# A minibinder for a RelE/ParE family toxin

The target was a type II toxin-antitoxin system RelE/ParE family toxin from Betaproteobacteria.

Target sequence: MPGKASPAPPSANRPAASSPSMPRTRKPLELSPRAAREYHAELEYIAADDPHAAGLVFSRVERTLDLIERNPEIGTPGRLPGTREWPVARTSLTVIYRLRPTKIQVARILHQRRKFP

Starting binder: QDEKEYEKVKRKIKAALAKLQKYQAMLKKEEKKGSSKKKLEKIKKKVEKYEDEKVELFDEYFKFFLNQ

In silico complex, binder last:
Amino acid sequence: MPGKASPAPPSANRPAASSPSMPRTRKPLELSPRAAREYHAELEYIAADDPHAAGLVFSRVERTLDLIERNPEIGTPGRLPGTREWPVARTSLTVIYRLRPTKIQVARILHQRRKFP
Amino acid sequence: QDEKEYEKVKRKIKAALAKLQKYQAMLKKEEKKGSSKKKLEKIKKKVEKYEDEKVELFDEYFKFFLNQ
């Protein structure tokens, strides 16, 4: 018992629905290290000037992540093979993610950019 | 398994941001009024408290994703 990963991170020990049949089957969603850093920095940047706006962005991203977790195929196929994109409503952010065999992995959370010529 | 802790951290983040907003707005208002240094210092301590709480909660939140 001691020395085992203490209160193990939920996702690593989350044999997620080790009873796959009773509730709806869904894969856990996680952020890649890059997506986590991007999103964390954005929240801190906004919160420095406007904690209320940071709260709105946080809630809107969480709503979007929950939607993707429940409906992984909702995203528009991305420009890169194997990715999908879904905008975070009423923000300048877009979630870019991959469907992996055991999880949904958010690869990036990016500001919409001025686009191509 | 700790999906309840994840949801709890999310609720705490929203609450901390709301408190931070409240005290930042109060500080700006009292500064504009020229309130006493003692009163301003009390409000600054509240702002600092909730800024610290925000930082800690964001760190906790993102650990849920980085340890998966």

All structures and binding changes here were computed predictions, not laboratory measurements.

## The binder's second helix and its neighbours

The first variant carried Y61L, and its predicted affinity fell sharply. The binder's Y61 had rested against target F58 and E62 and made a hydrogen bond to E62. With leucine, no reliable binding arrangement emerged. Leucine has neither the ring nor the hydroxyl, and either loss may have mattered. The starting design remained the template, the best design so far.

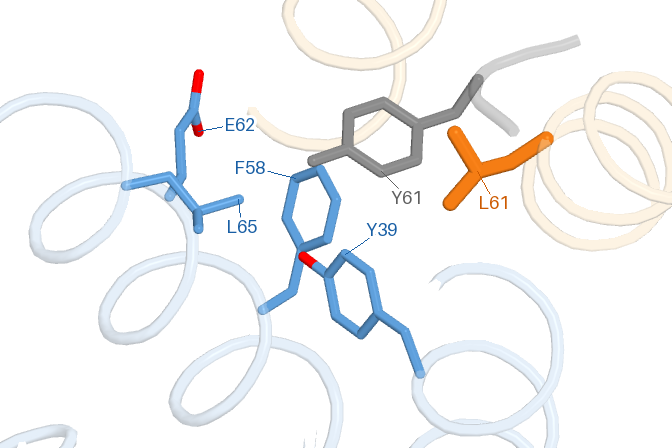
Y61L beside target Y39, F58, E62 and L65, with the old side chain in gray, the new one in orange and the target's residues in blue. In every panel, a dashed line is a polar contact in that particular model; the discussion ignores those that don't recur across predictions.

With E3A+F62L built into the binder, the target was expected to find it a far looser partner. Binder E3 had formed a salt bridge with target R26, while binder F62 had nestled among target L31, A36, Y39, H40 and L43. The variant could not be placed with confidence and was dropped. Shrinking such a well-surrounded ring seemed the likelier cause, but the mutations were not tested separately.

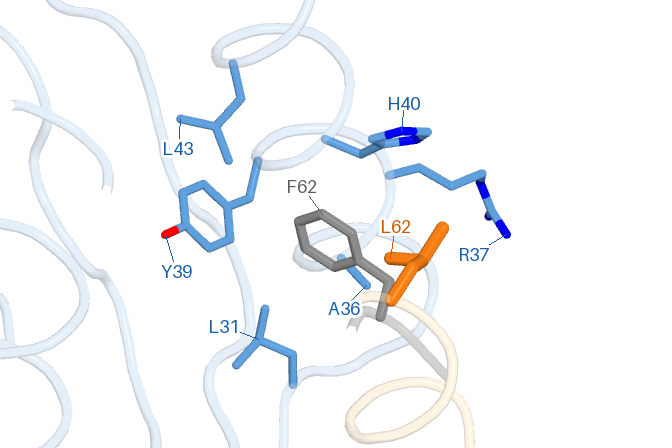
F62L with target L31, A36, R37, Y39, H40 and L43.

Bearing K54V, the binder was predicted to bind about as strongly as before. The lysine's salt bridge to target E44 gave way to a valine that only grazed target P51. The binder shifted, trading some contacts for others, so either the bridge was dispensable or the new fit made up for it. The template kept its lysine.

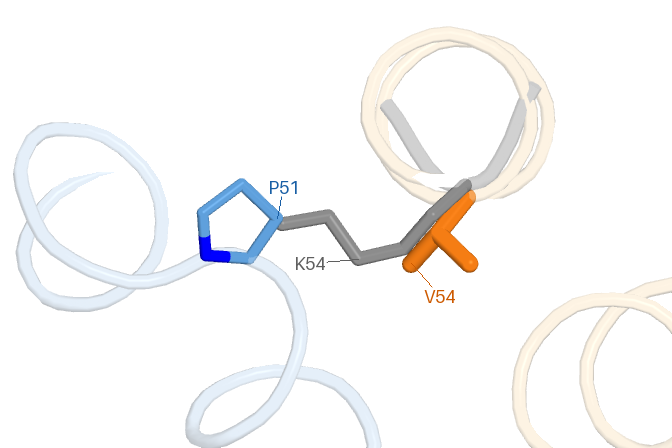
K54V near target P51, with the old binder laid onto the new pose.

The modelled interaction with the D59F variant suffered badly. The aspartate had scarcely reached target H40, whereas phenylalanine lay against it. But the binder moved, and its Q21 lost both a contact with target P51 and a hydrogen bond to the backbone of target H52. A local gain had apparently been paid for elsewhere, and the mutation was discarded.

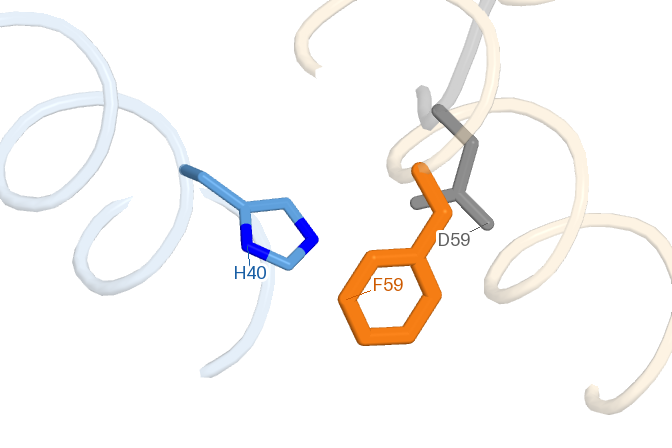
D59F beside target H40.

## Around target P51 and F58

All told, the Q21T+L66M variant was predicted to bind more strongly. On the binder's first helix, the shorter T21 preserved the hydrogen bond to the target's H52 backbone and still lay against H52, though it no longer reached P51. Near the end of the second helix, L66 had touched target P33, while M66 found no consistent partner. These contacts did not explain the gain, and neither mutation could be credited alone. Both entered the template.

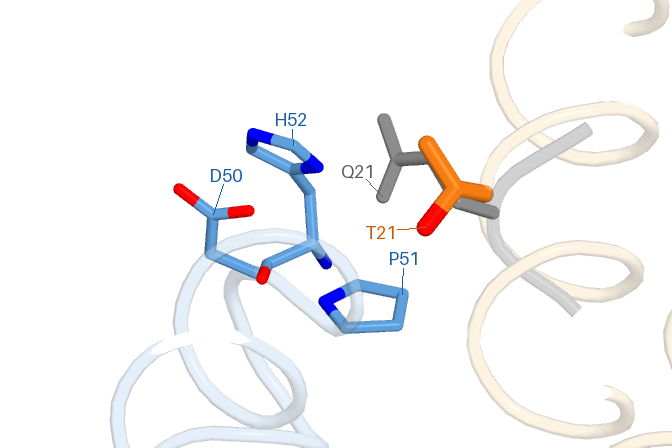
Q21T with target D50, P51 and H52.

Next came K10W, and computed affinity dropped steeply. Binder K10 had done two jobs, laying its chain against target F58 and E62 while pairing its charge with E62. The tryptophan variant yielded no trustworthy complex. A bulky, neutral ring probably could not replace that flexible, charged reach, so lysine stayed.

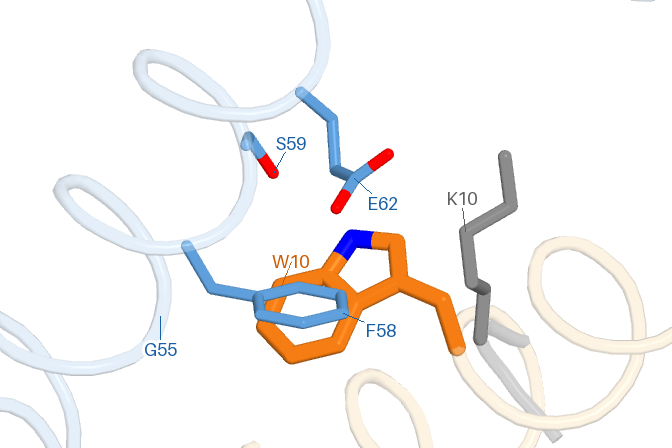
K10W laid onto the earlier design's pose, with target G55, F58, S59 and E62.

Given F58Y, the binder was expected to make a much looser partner. The binder's own F58 had sat against target H40, L43 and E44, and with tyrosine no dependable pose was found. The only addition was a hydroxyl, which suggested that this site lacked room for it or a partner to bond with. The template was unchanged.

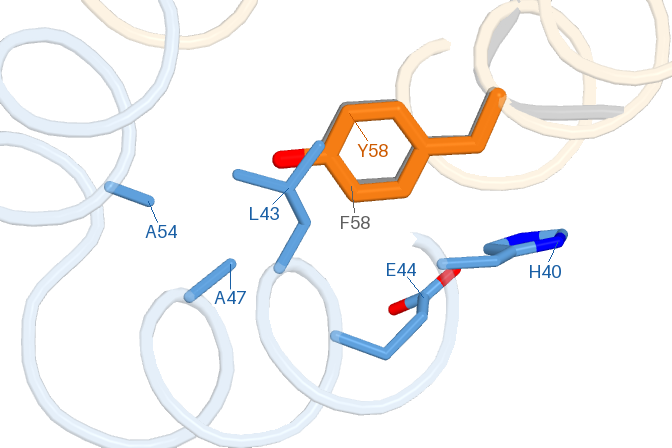
Binder F58Y laid onto the earlier design's pose, with target H40, L43, E44, A47 and A54.

Carrying Y61W, the binder was predicted to bind far less strongly. In this template, the tyrosine touched target F58 and hydrogen-bonded to target E62, while tryptophan left the binder's placement uncertain. Since leucine had also fared poorly, neither hydrophobicity nor an aromatic ring alone seemed sufficient. Tyrosine was retained.

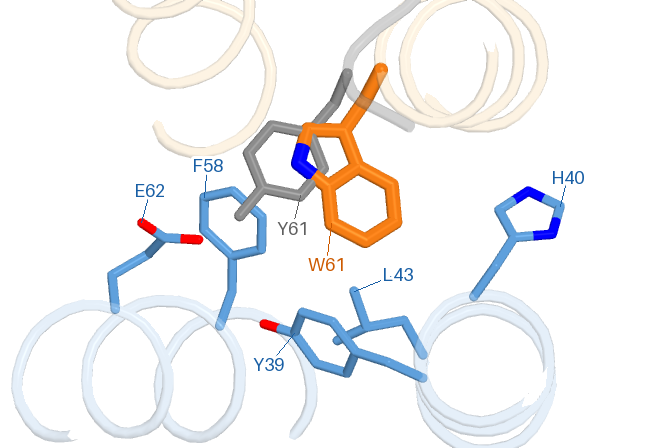
Y61W with target Y39, H40, L43, F58 and E62.

The predicted interaction suffered heavily in the L17E+L20S variant. Both binder leucines had covered target P51, and L17 had also met A54. Their polar replacements gave no convincing complex. Proline and alanine offer nonpolar surfaces, which probably made poor company for a charge and a hydroxyl, though each mutation's share was unknown. Neither was kept.

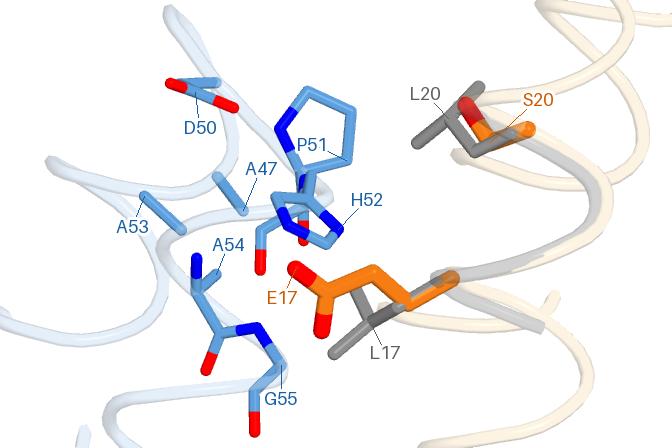
L17E+L20S laid onto the earlier design's pose, with target A47, D50, P51, H52, A53, A54 and G55.

## The binder's first helix and termini

On balance, the E3W+Q68I variant was predicted to bind no differently. Neither original residue had a lasting target contact in this template. The binder shifted, W3 settled against P15 and A16 in the target's N-terminal stretch, and I68 still had no regular partner. The extra contact at the periphery brought no evident benefit, and the template stood.

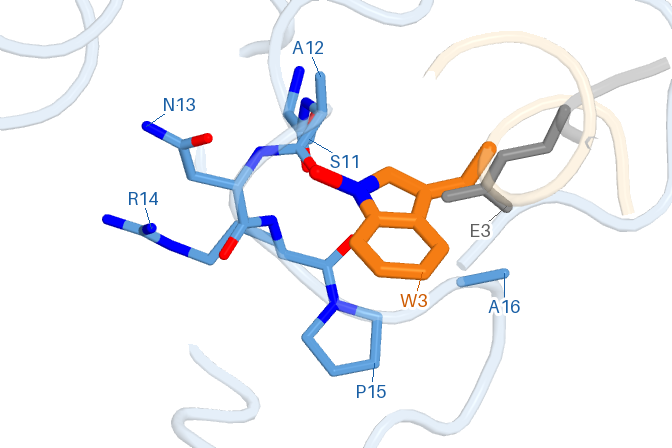
E3W beside target S11, A12, N13, R14, P15 and A16.

Then came L17Y, and predicted affinity improved. Leucine had touched target P51 and A54, and tyrosine kept these while extending to G55 and F58. The binder also shifted, bringing its own F58 against the target's F58 and away from E44, while its E51 came close to the like-charged target E44. Glycine leaves an open space on a helix, and the broad ring plausibly covered it better than leucine had. This variant became the template.

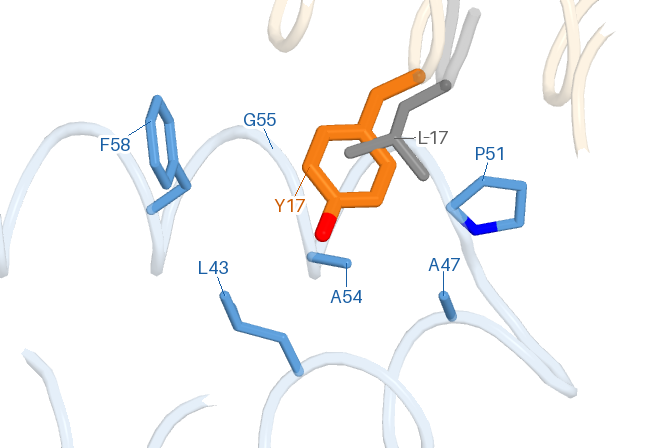
L17Y with target L43, A47, P51, A54, G55 and F58.

With E7K+K10E introduced, the target was expected to hold the binder far more loosely. Binder E7 had made no persistent contact, but K10 had supplied the salt bridge to target E62. No credible pose survived the charge swap. Glutamate facing glutamate was a likely cause, consistent with the earlier K10W result, although E7K may have contributed. Both were set aside.

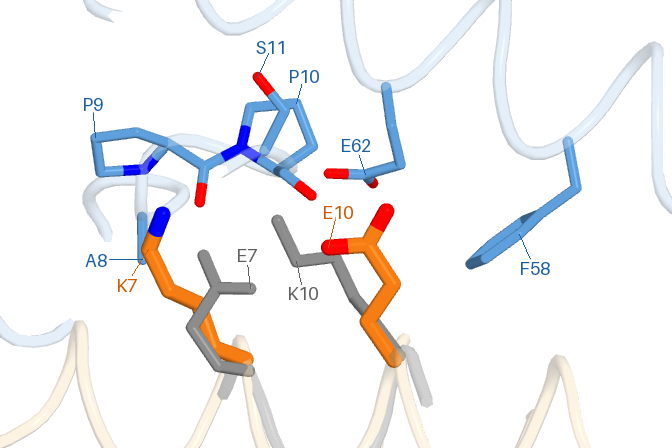
E7K+K10E laid onto the earlier design's pose, with target A8, P9, P10, S11, F58 and E62.

## The target's strand and the region around E62

Bearing F65W, the binder was modelled as binding less strongly. Binder F65 had lain against target L29, E30, L31 and L65, with a backbone-to-backbone hydrogen bond to L31. Tryptophan touched the same residues, but that bond was gone. The larger ring may have held the main chain away from the target's strand, and it was not adopted.

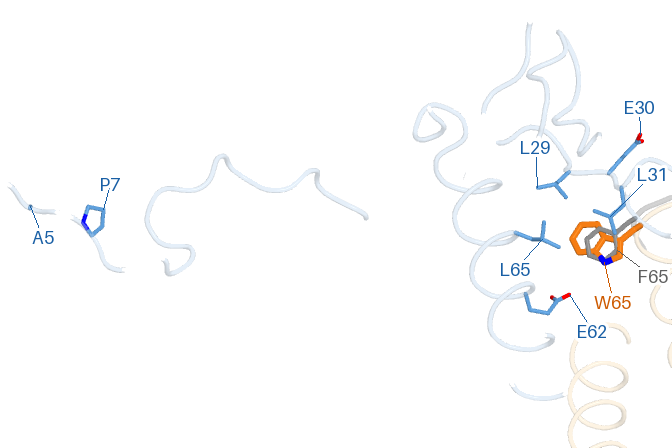
F65W with target A5, P7, L29, E30, L31, E62 and L65.

The computed interaction with the Y61N variant deteriorated greatly. The tyrosine's contacts with target F58 and E62 gave way to an unresolved binding mode. Asparagine can form hydrogen bonds, but it is short and has no ring. Together with leucine and tryptophan, it suggested that the site needed tyrosine's particular shape and polar tip, so Y61 stayed.

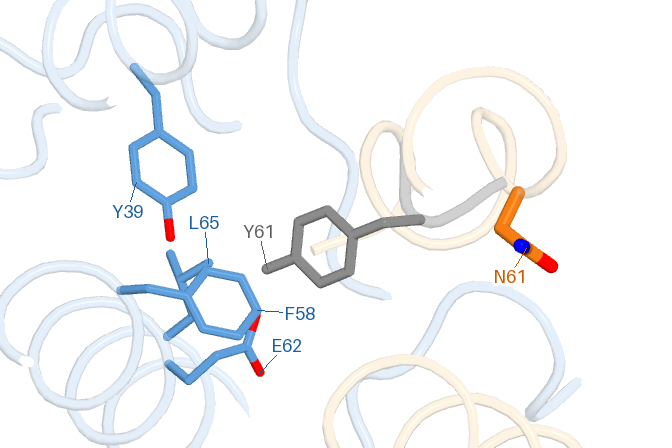
Y61N laid onto the earlier design's pose, with target Y39, F58, E62 and L65.

Overall, the Y6F+L20A variant was predicted to bind much more weakly. Binder Y6 had hydrogen-bonded to target E62, which phenylalanine merely brushed. A20 still touched target P51, though with a smaller side chain, and binder K54 lost its salt bridge to target E44. The missing hydroxyl, the thinner cover over P51, or both could have been responsible. The pair was not carried forward.

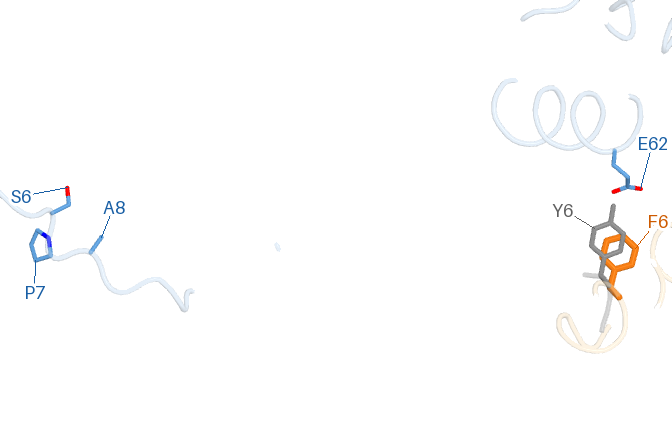
Y6F with target S6, P7, A8 and E62.

With F65I, predicted affinity rose. Isoleucine gave up the ring's contacts with target E30 and L65 but kept those with L29 and L31, along with the backbone hydrogen bond. Binder M66 now reached target L31 and A36, and binder Y61 met target Y39, while binder F62 left L31. Set beside F65W, this suggested that a compact side chain let the helix end sit more snugly against the strand. The mutation was kept.

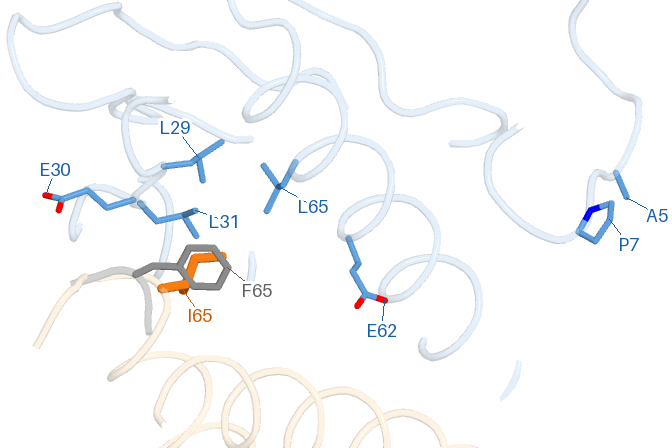
F65I with target A5, P7, L29, E30, L31, E62 and L65.

## What the target wanted

The best design carried L17Y+Q21T+F65I+L66M. It had a confidently modelled interface and was predicted to bind far better than the start.

Final binder: QDEKEYEKVKRKIKAAYAKLTKYQAMLKKEEKKGSSKKKLEKIKKKVEKYEDEKVELFDEYFKFIMNQ

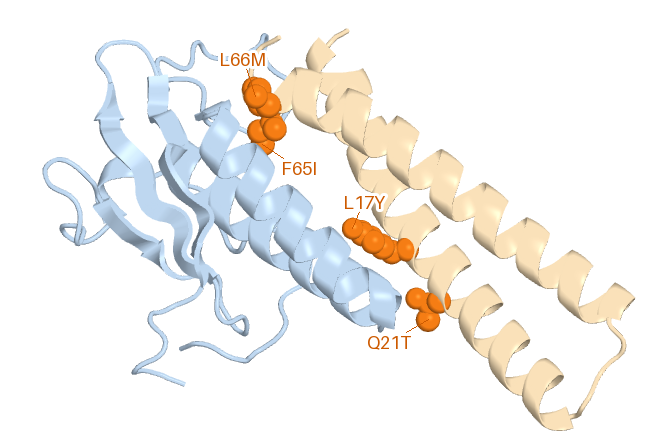
The final complex, with the target in pale blue, the binder in pale orange and the side chains that differ from the start as orange spheres.

On the binder's first helix, the predictions favored lysine at 10, facing target E62, and tyrosine at 17, spanning target P51 to F58. Binder T21 held a hydrogen bond to the target's H52 backbone. Binder Y6 and L20 seemed worth preserving, though they were changed only in paired mutations.

On the second helix, they favored phenylalanine at 58 against target H40, L43 and F58, tyrosine at 61 against target Y39 and F58, and probably phenylalanine at 62 against target A36, Y39 and H40. Position 65 was best served by a compact hydrophobic residue that kept the backbone bond to target L31, with M66 alongside.

The predictions argued against tryptophan at binder positions 10, 61 or 65, a hydroxyl at 58, phenylalanine at 59, leucine or asparagine at 61, and probably an acid facing target E62 or small or charged replacements for the residues covering target P51. Extra bulk was favored at position 17, where the target appeared to have room for it.